# Shaping a minibinder against an alpha/beta hydrolase

A tyrosine, able both to pack and to hydrogen-bond, stands among the aromatic side chains of this site on an alpha/beta hydrolase from Bacteroidota. A 77-residue minibinder meets it with a loop, while pairing a strand with the target and resting a helix on it. Every structure and effect here is predicted, and none is measured.

Target sequence: MVAYAYAAQYPNEVKKLALMDALLPGIEPVWSQVSASAWWFGFFSWQPSGSIVSGKEKEFLTGFWHVVAFAKDSFTKEESAEFIRAYSLNGVITGSFRWFGAFSQDAKDNVELMKTKLNMPVLTMGGQYFAAAFLKEHTKIVANDVHETNIPNSGHWLVQENTAAVQKGLLEFFLEKK

Starting binder: MSSRLVSSGAVEIVLKRNPDGSYSFILDAINVPAGPPRRRTLIVRIENGKITSMEVRESEEREAAWRELFEEIAKEL

The two are predicted to dock like this:
């Protein structure tokens, strides 16, 4: 979780921040609620998970994408094939899971950073069937000027599930004078 | 399809002003396992309403979609 930490440490440099379906580790109560209920937080951070998935990337990925998606075909056939190919390369799925192992340290850092609220405009963009339920109120704990644009007919994969709404929301937010 | 934005679940975008008065967009997609493997960082530098550099980790096809979005925004900065 890099962008929030950067904005909190260098607030005079940051004009605007957008968080797209992005949970802020350590910011309660949502952090504990989501990380406890989302089984993949534990599984991906468990050291052997990469070796368990290795050789079965297609089955695992297609199943996992559906768990957090709204649309049955969130990715095109071409996108799915390329993602499966890339993750099937030796060591890649293991390396990708290691990001989840960093969240406990991010949580510790963010607890200190949150002692001073952000003042720049912050956009929260949540999928209707995923982060829309919590992302604005979650982000308001650490930011004073929160703008919300939720993405209709979308789960976690905002860009794939409703590209046009994402593009429109980003343009409106970044082009707004403030 | 080739004009779609970079695939990611969680995406973070920073707009910052650099000391020389130029702007940078820093896009970070920490989304596992979807899209290109693991972390993707896109850094776009904007001077006088134009993109002057763009560092990417994805194919030109997917970079083009993000370039189009940031070009539209840059016209207003």
């Amino acid at each position: 979780m890099v962008a929030y930490a950067y904005a909190a440490q260098y607030p005079n440099e940051v004009k605007k921040l957008a968080l797209m379906d992005a949970l802020l580790p350590g910011i309660e109560p949502v952090w504990s609620q989501v990380s406890a209920s989302a089984w993949w937080f534990g599984f991906f951070s468990w050291q052997p998970s990469g070796s368990i998935v290795s050789g079965k990337e297609k089955e695992f990925l297609t199943g996992f994408w559906h768990v957090v998606a709204f649309a049955k075909d969130s990715f095109t056939k071409e996108e799915s094939a390329e993602f499966i190919r890339a993750y099937s390369l030796n060591g890649v799925i293991t390396g990708s899971f290691r990001w989840f192992g960093a969240f406990s340290q991010d949580a510790k850092d963010n607890v200190e950073l949150m002692k001073t609220k952000l003042n720049m405009p912050v956009l929260t963009m949540g999928g209707q069937y995923f982060a829309a339920a919590f992302l604005k109120e979650h982000t308001k704990i650490v930011a004073n000027d929160v703008h919300e644009t939720n993405i209709p007919n979308s789960g976690h994969w905002l860009v794939q599930e409703n590209t046009a709404a994402v593009q429109k929301g980003l343009l409106e937010f970044f082009l707004e004078k403030k | 399809m080739s004009s779609r934005l970079v695939s990611s679940g969680a995406v973070e975008i920073v707009l910052k002003r650099n000391p020389d008065g130029s702007y940078s967009f820093i896009l970070d997609a920490i989304n596992v396992p979807a899209g290109p493997p693991r972390r993707r960082t896109l850094i776009v530098r904007i001077e006088n309403g134009k993109i002057t550099s763009m560092e990417v980790r994805e194919s030109e096809e997917r970079e083009a979609a993000w370039r189009e979005l940031f070009e539209e925004i840059a016209k207003e900065l």

Mutations always belong to the binder and are made on the template, the best design so far.

## The paired strand and its neighbors

What should we expect from p.Leu15Tyr, p.Phe25Tyr and p.Pro36Ile? Both strand residues touch target Phe174, while the loop proline meets target Phe83 and Tyr87. Predicted binding falls sharply. The tyrosines keep the old contacts, but Ile36 loses the packing and a backbone hydrogen bond. That loss, or hydroxyls in a greasy patch, may be responsible.

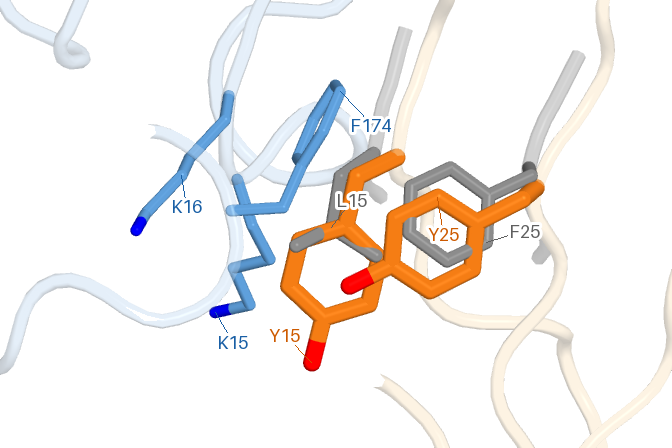
The p.Leu15Tyr and p.Phe25Tyr mutations beside target Lys15, Lys16 and Phe174, with old side chains gray, new ones orange and target residues blue. Dashes in these pictures mark polar contacts in a single prediction; a bond that most other predictions lack is treated as absent in the text.

Do p.Ile13Met and p.Gly35Trp make the binder stick better? The strand isoleucine touches target Leu170 and Phe174, and the loop glycine hydrogen-bonds to target Tyr87. No, modelled binding is worse. Methionine adds target Met20, but tryptophan loses the hydrogen bond and only grazes its neighbors, suggesting poorly used bulk.

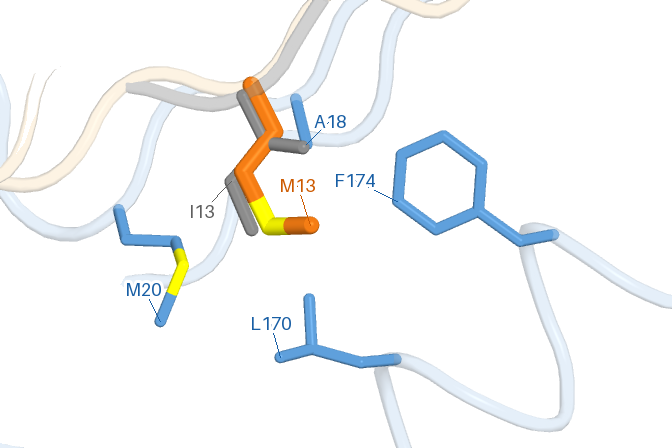
The p.Ile13Met mutation with target Ala18, Met20, Leu170 and Phe174.

Do p.Arg4Asn, p.Phe25Arg and p.Glu76Trp loosen the hold? The old residues respectively form a salt bridge with target Glu79, touch target Phe174 and touch target Leu175. Yes, the predicted hold is much weaker. No reliable pose emerges, so the cost of a charge beside target Phe174 is only a plausible explanation.

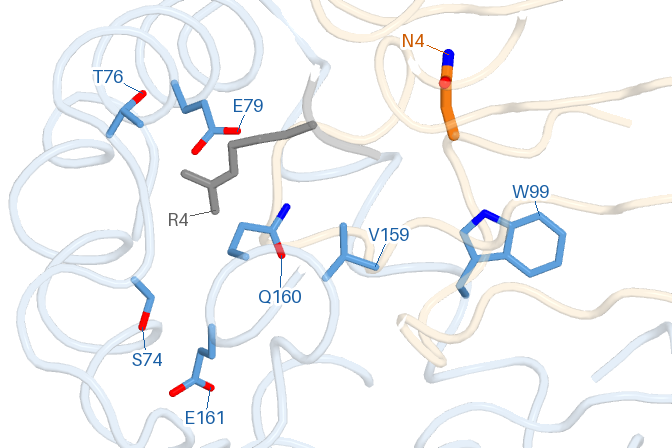
The p.Arg4Asn variant laid onto the earlier pose, near target Ser74, Glu79 and Gln160.

## The loops and the aromatic pocket

Which ranks higher, the template or a design with p.Gly9Pro, p.Pro33Phe and p.Leu69Ile? Binder Gly9 skims target Met20, Pro33 nestles among target aromatics, and helical Leu69 touches target Leu170 and Leu171. The template is predicted to bind more strongly. Phe33 reaches additional pocket residues, but neighboring Ala34 loses its hydrogen bond to target Tyr87, and Ile69 leaves target Leu171. Proline might also strain the strand.

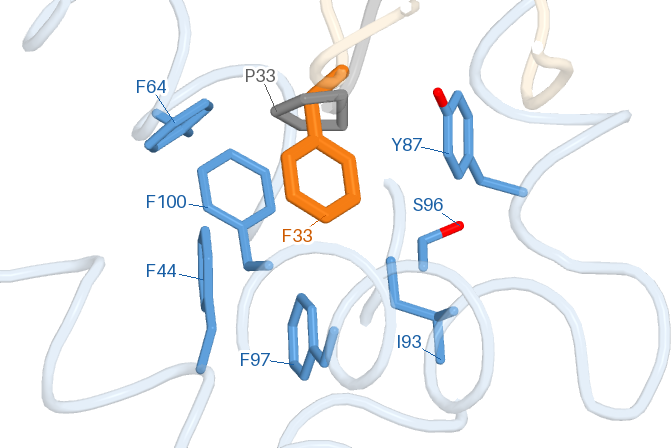
The p.Pro33Phe mutation among target Phe44, Phe64, Tyr87, Phe97 and Phe100.

Would you call a design with p.Pro36Gly, p.Arg38Glu and p.Leu42Met stronger or weaker? The proline rests on target Phe83, the arginine brushes target Ser96, and the leucine has no steady contact. It is stronger in the prediction and becomes the template. Gly36 keeps the backbone bond to target Tyr87 but gives up the packing, and the other two make no lasting contact. Contacts do not explain the gain, though a more flexible loop might.

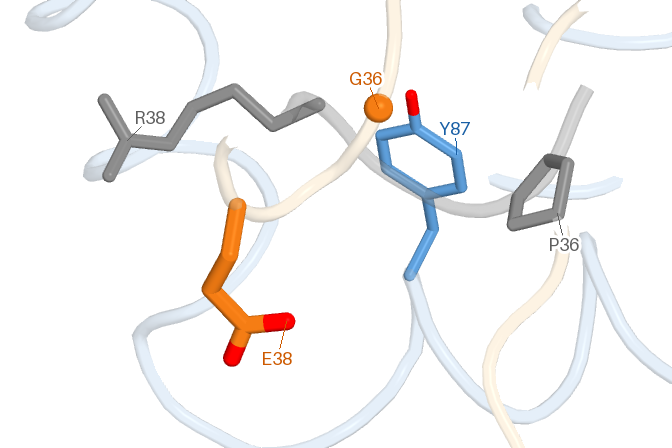
The p.Pro36Gly and p.Arg38Glu mutations near target Tyr87, with the old binder laid onto the new pose.

Should p.Leu5Ile, p.Ala10Gly and p.Ile30Thr go forward? In this template, Leu5 touches target Glu82 and Phe83, Ala10 touches target Ala22, and Ile30 has no steady partner. No, they seem to undermine predicted binding. Ile5 disengages, while Gly10 and Thr30 only skim the target, so lost nonpolar packing is a likely cause.

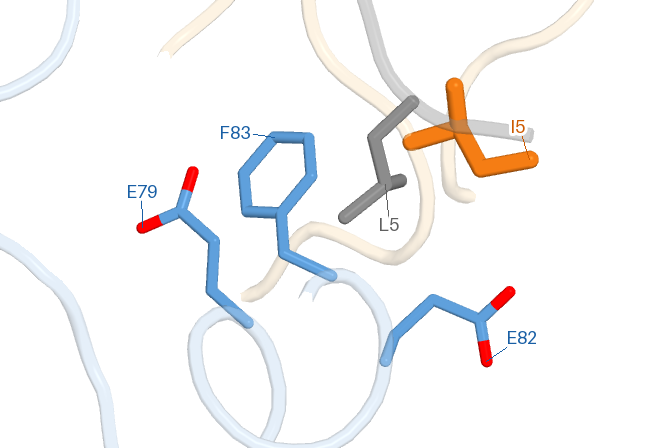
The p.Leu5Ile mutation with target Glu79, Glu82 and Phe83.

What is the expected outcome of p.Met1Leu, p.Val32Phe and p.Arg62Phe? Binder Met1 has no stable contact, Val32 now touches target His156, and helical Arg62 bonds to target Glu79, Val159 and Thr163. Predicted binding improves, making this the template. Leu1 settles on target Val159, Thr163, Val166 and Gln167. Phe32 enters the pocket of target Phe44, Tyr87, Phe97 and Phe100. These hydrophobic gains plausibly outweigh the bonds lost at Phe62, although no mutation is tested alone.

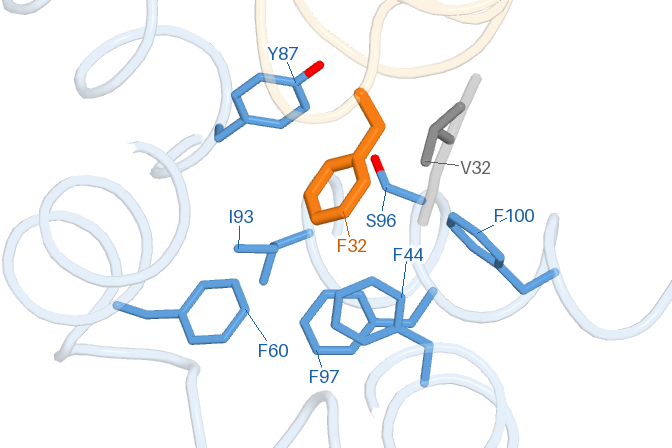
The p.Val32Phe mutation among target Phe44, Tyr87, Phe97 and Phe100, with the old binder laid onto the new pose.

## The sheet and its flanking contacts

In your view, do p.Ile13Val, p.Ile30Leu and p.Arg39Glu improve the grip? On the target, the first residue touches Leu170 and Phe174, the second Met1 and Phe103, and the third Trp99. No, computed binding worsens. Val13 no longer reaches target Leu170, and Leu30 trades its partners for target Trp99, which Glu39 still touches. The isoleucines may simply fit better.

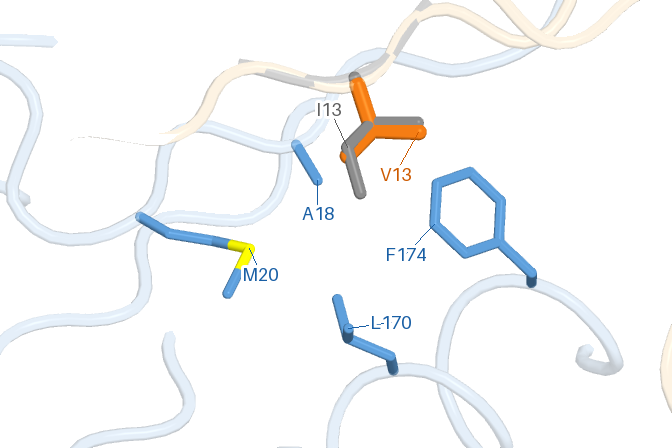
The p.Ile13Val mutation with target Ala18, Met20, Leu170 and Phe174.

Is the hold reduced by p.Val6Arg, p.Arg39Gln and p.Ser59Pro? The loop valine grazes target Phe83 and Gln160, the arginine lies on target Trp99, and the loop serine has no steady contact. Yes, the modelled hold weakens. Arg6 still brushes target Gln160 and Gln39 keeps its partner, so the contacts offer no clear reason.

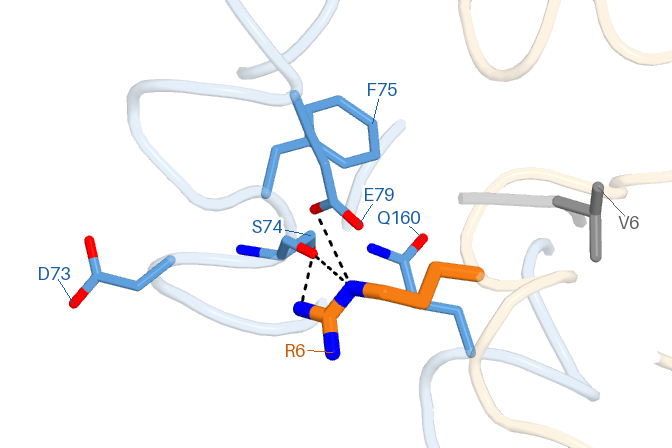
The p.Val6Arg mutation near target Glu79 and Gln160, with the old binder laid onto the new pose.

How would you rank p.Ser2Phe, p.Gly9Tyr and p.Val14Glu against the template? The serine skims target Val159, the glycine skims target His156 and Trp157, and the valine touches target Ala3 and Val14. The template has the stronger predicted binding. All three new side chains gain contacts, but binder Leu1 loses much of its packing as Phe2 occupies that patch. Displacement, or a carboxylate among nonpolar neighbors, could be the cost.

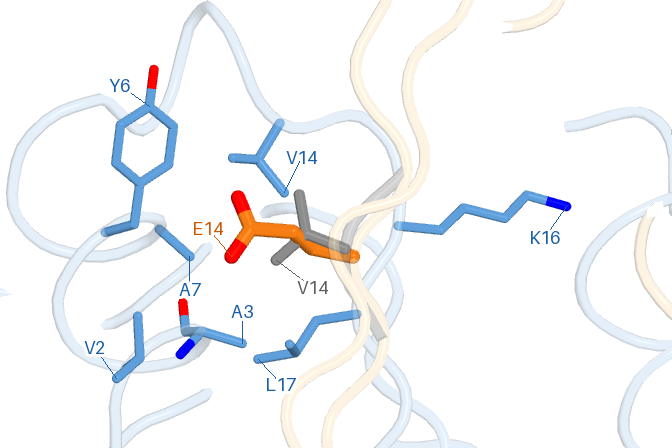
The p.Val14Glu mutation beside target Ala3, Tyr6 and Val14.

Would p.Gly35Tyr and p.Leu69Val give a stronger or weaker binder? The glycine now brushes target Phe83, and the leucine covers target Leu170 and Leu171. It is predicted to be weaker. Tyr35 gains packing on target Phe83, but its loop loses backbone bonds to target Trp65 and Tyr87. Val69 leaves both leucines for target Gln167, perhaps because it is too short.

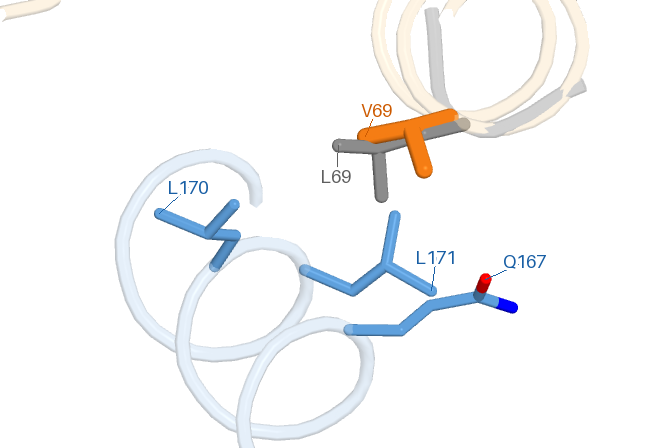
The p.Leu69Val mutation with target Gln167, Leu170 and Leu171.

Do p.Asp28Glu and p.Arg40Glu belong in an affinity-maturation round? Both sit on strands, where the aspartate hydrogen-bonds to the backbone of target Val2 and the arginine has no steady partner. Yes, predicted binding rises, and this becomes the template. Glu28 bonds to the backbones of both target Met1 and Val2, probably through its extra reach. Glu40 makes no stable contact, though its charge could contribute.

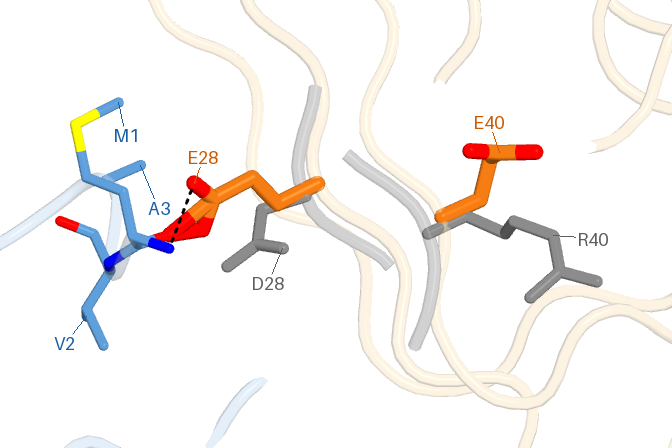
The p.Asp28Glu and p.Arg40Glu mutations with target Met1, Val2 and Ala3.

What do you expect of p.Asn31Asp and p.Glu76Arg? The loop asparagine grazes target Tyr87 and Trp157, and the helical glutamate touches target Leu175. Predicted binding is about unchanged, so the template stays. Asp31 gains a hydrogen bond to target His156, possibly offset by contacts lost at binder Pro33 and Ala34. Arg76 preserves the packing.

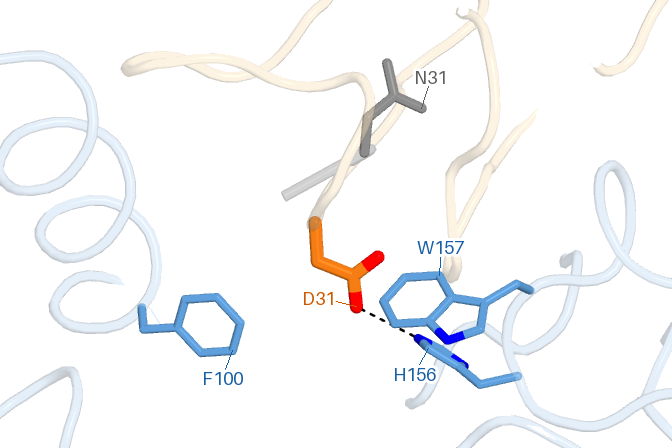
The p.Asn31Asp mutation near target Phe100, His156 and Trp157.

Does the binder stick better with p.Glu12Asp and p.Arg39Val? The glutamate bonds to the backbone of target Ala3 and touches target Leu19 and Ala22, while the arginine meets target Trp99. No, modelled binding stays roughly level, and the template is kept. Asp12 retains the bond but trades the latter two contacts for target Met1. Val39 still meets target Trp99, suggesting that this contact needs no charge.

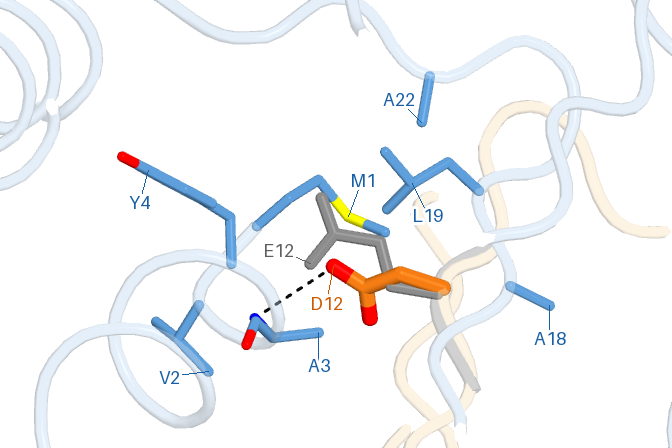
The p.Glu12Asp mutation with target Met1, Ala3, Leu19 and Ala22.

Do p.Val11Tyr and p.Glu12Leu reduce the hold? The valine pairs its backbone with target Met20, and the glutamate bonds to target Ala3. No, the predicted hold is similar, and the template remains. Tyr11 keeps the pairing and adds target Val159, while Leu12 loses the bond and adds target Met1. The extra packing may compensate for that loss and for binder Phe32 shedding some pocket contacts.

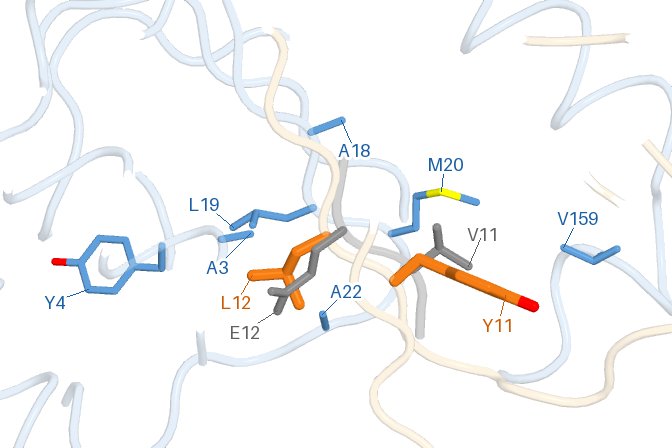
The p.Val11Tyr and p.Glu12Leu mutations with target Ala3, Leu19, Met20 and Val159.

Which should bind more strongly, the template or a design with p.Val14Ile and p.Glu28Tyr? The valine touches target Ala3, Tyr6 and Val14, and the glutamate bonds to target Met1 and Val2. The prediction favors the template. Ile14 keeps its partners, but Tyr28 loses the hydrogen bonds, the pose shifts, and binder Leu1 loses packing. The glutamate may help hold the binder in place.

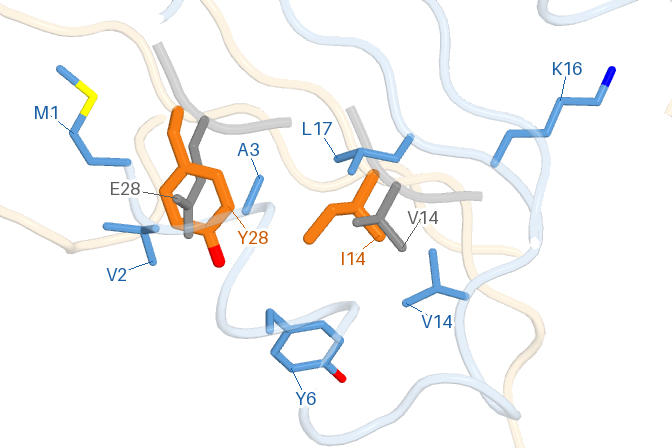
The p.Val14Ile and p.Glu28Tyr mutations with target Met1, Val2, Ala3 and Tyr6.

## The whole interface

The best design carries p.Met1Leu, p.Asp28Glu, p.Val32Phe, p.Pro36Gly, p.Arg38Glu, p.Arg40Glu, p.Leu42Met and p.Arg62Phe. Its predicted binding is far better than the starting binder's, and its interface is modelled with confidence.

Final binder: LSSRLVSSGAVEIVLKRNPDGSYSFILEAINFPAGGPERETMIVRIENGKITSMEVRESEEFEAAWRELFEEIAKEL

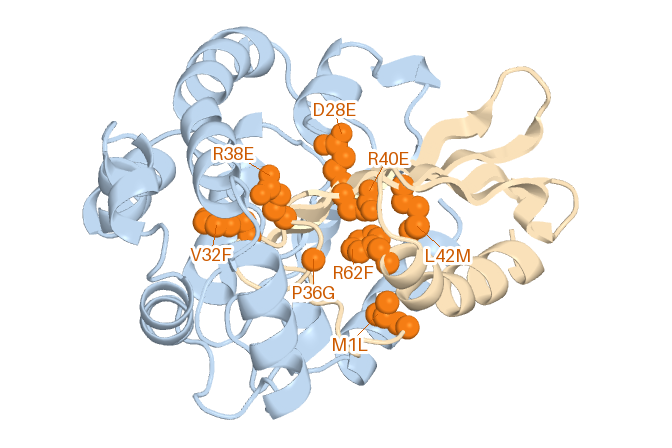
The final complex, with the target pale blue, the binder pale orange and side chains changed from the start as orange spheres.

Because the mutations come in groups, preferences at single positions are inferences. The predictions favor a binder whose strand from Val11 to Arg17 pairs with the target backbone, with hydrophobic Ile13, Leu15, Phe25 and Leu69 covering target Leu170, Leu171 and Phe174. They also favor leucine at binder position 1, a hydrogen-bonding glutamate at 28, and an aromatic ring at 32, in a loop that retains Pro33 and glycines at 35 and 36.

Binder positions 11, 12, 31, 39 and 76 tolerate some substitutions. The predictions argue against replacing binder Gly9, adding bulk at 35, putting beta-branched residues at 69, or bringing polar groups into the nonpolar contacts at 14 and 25.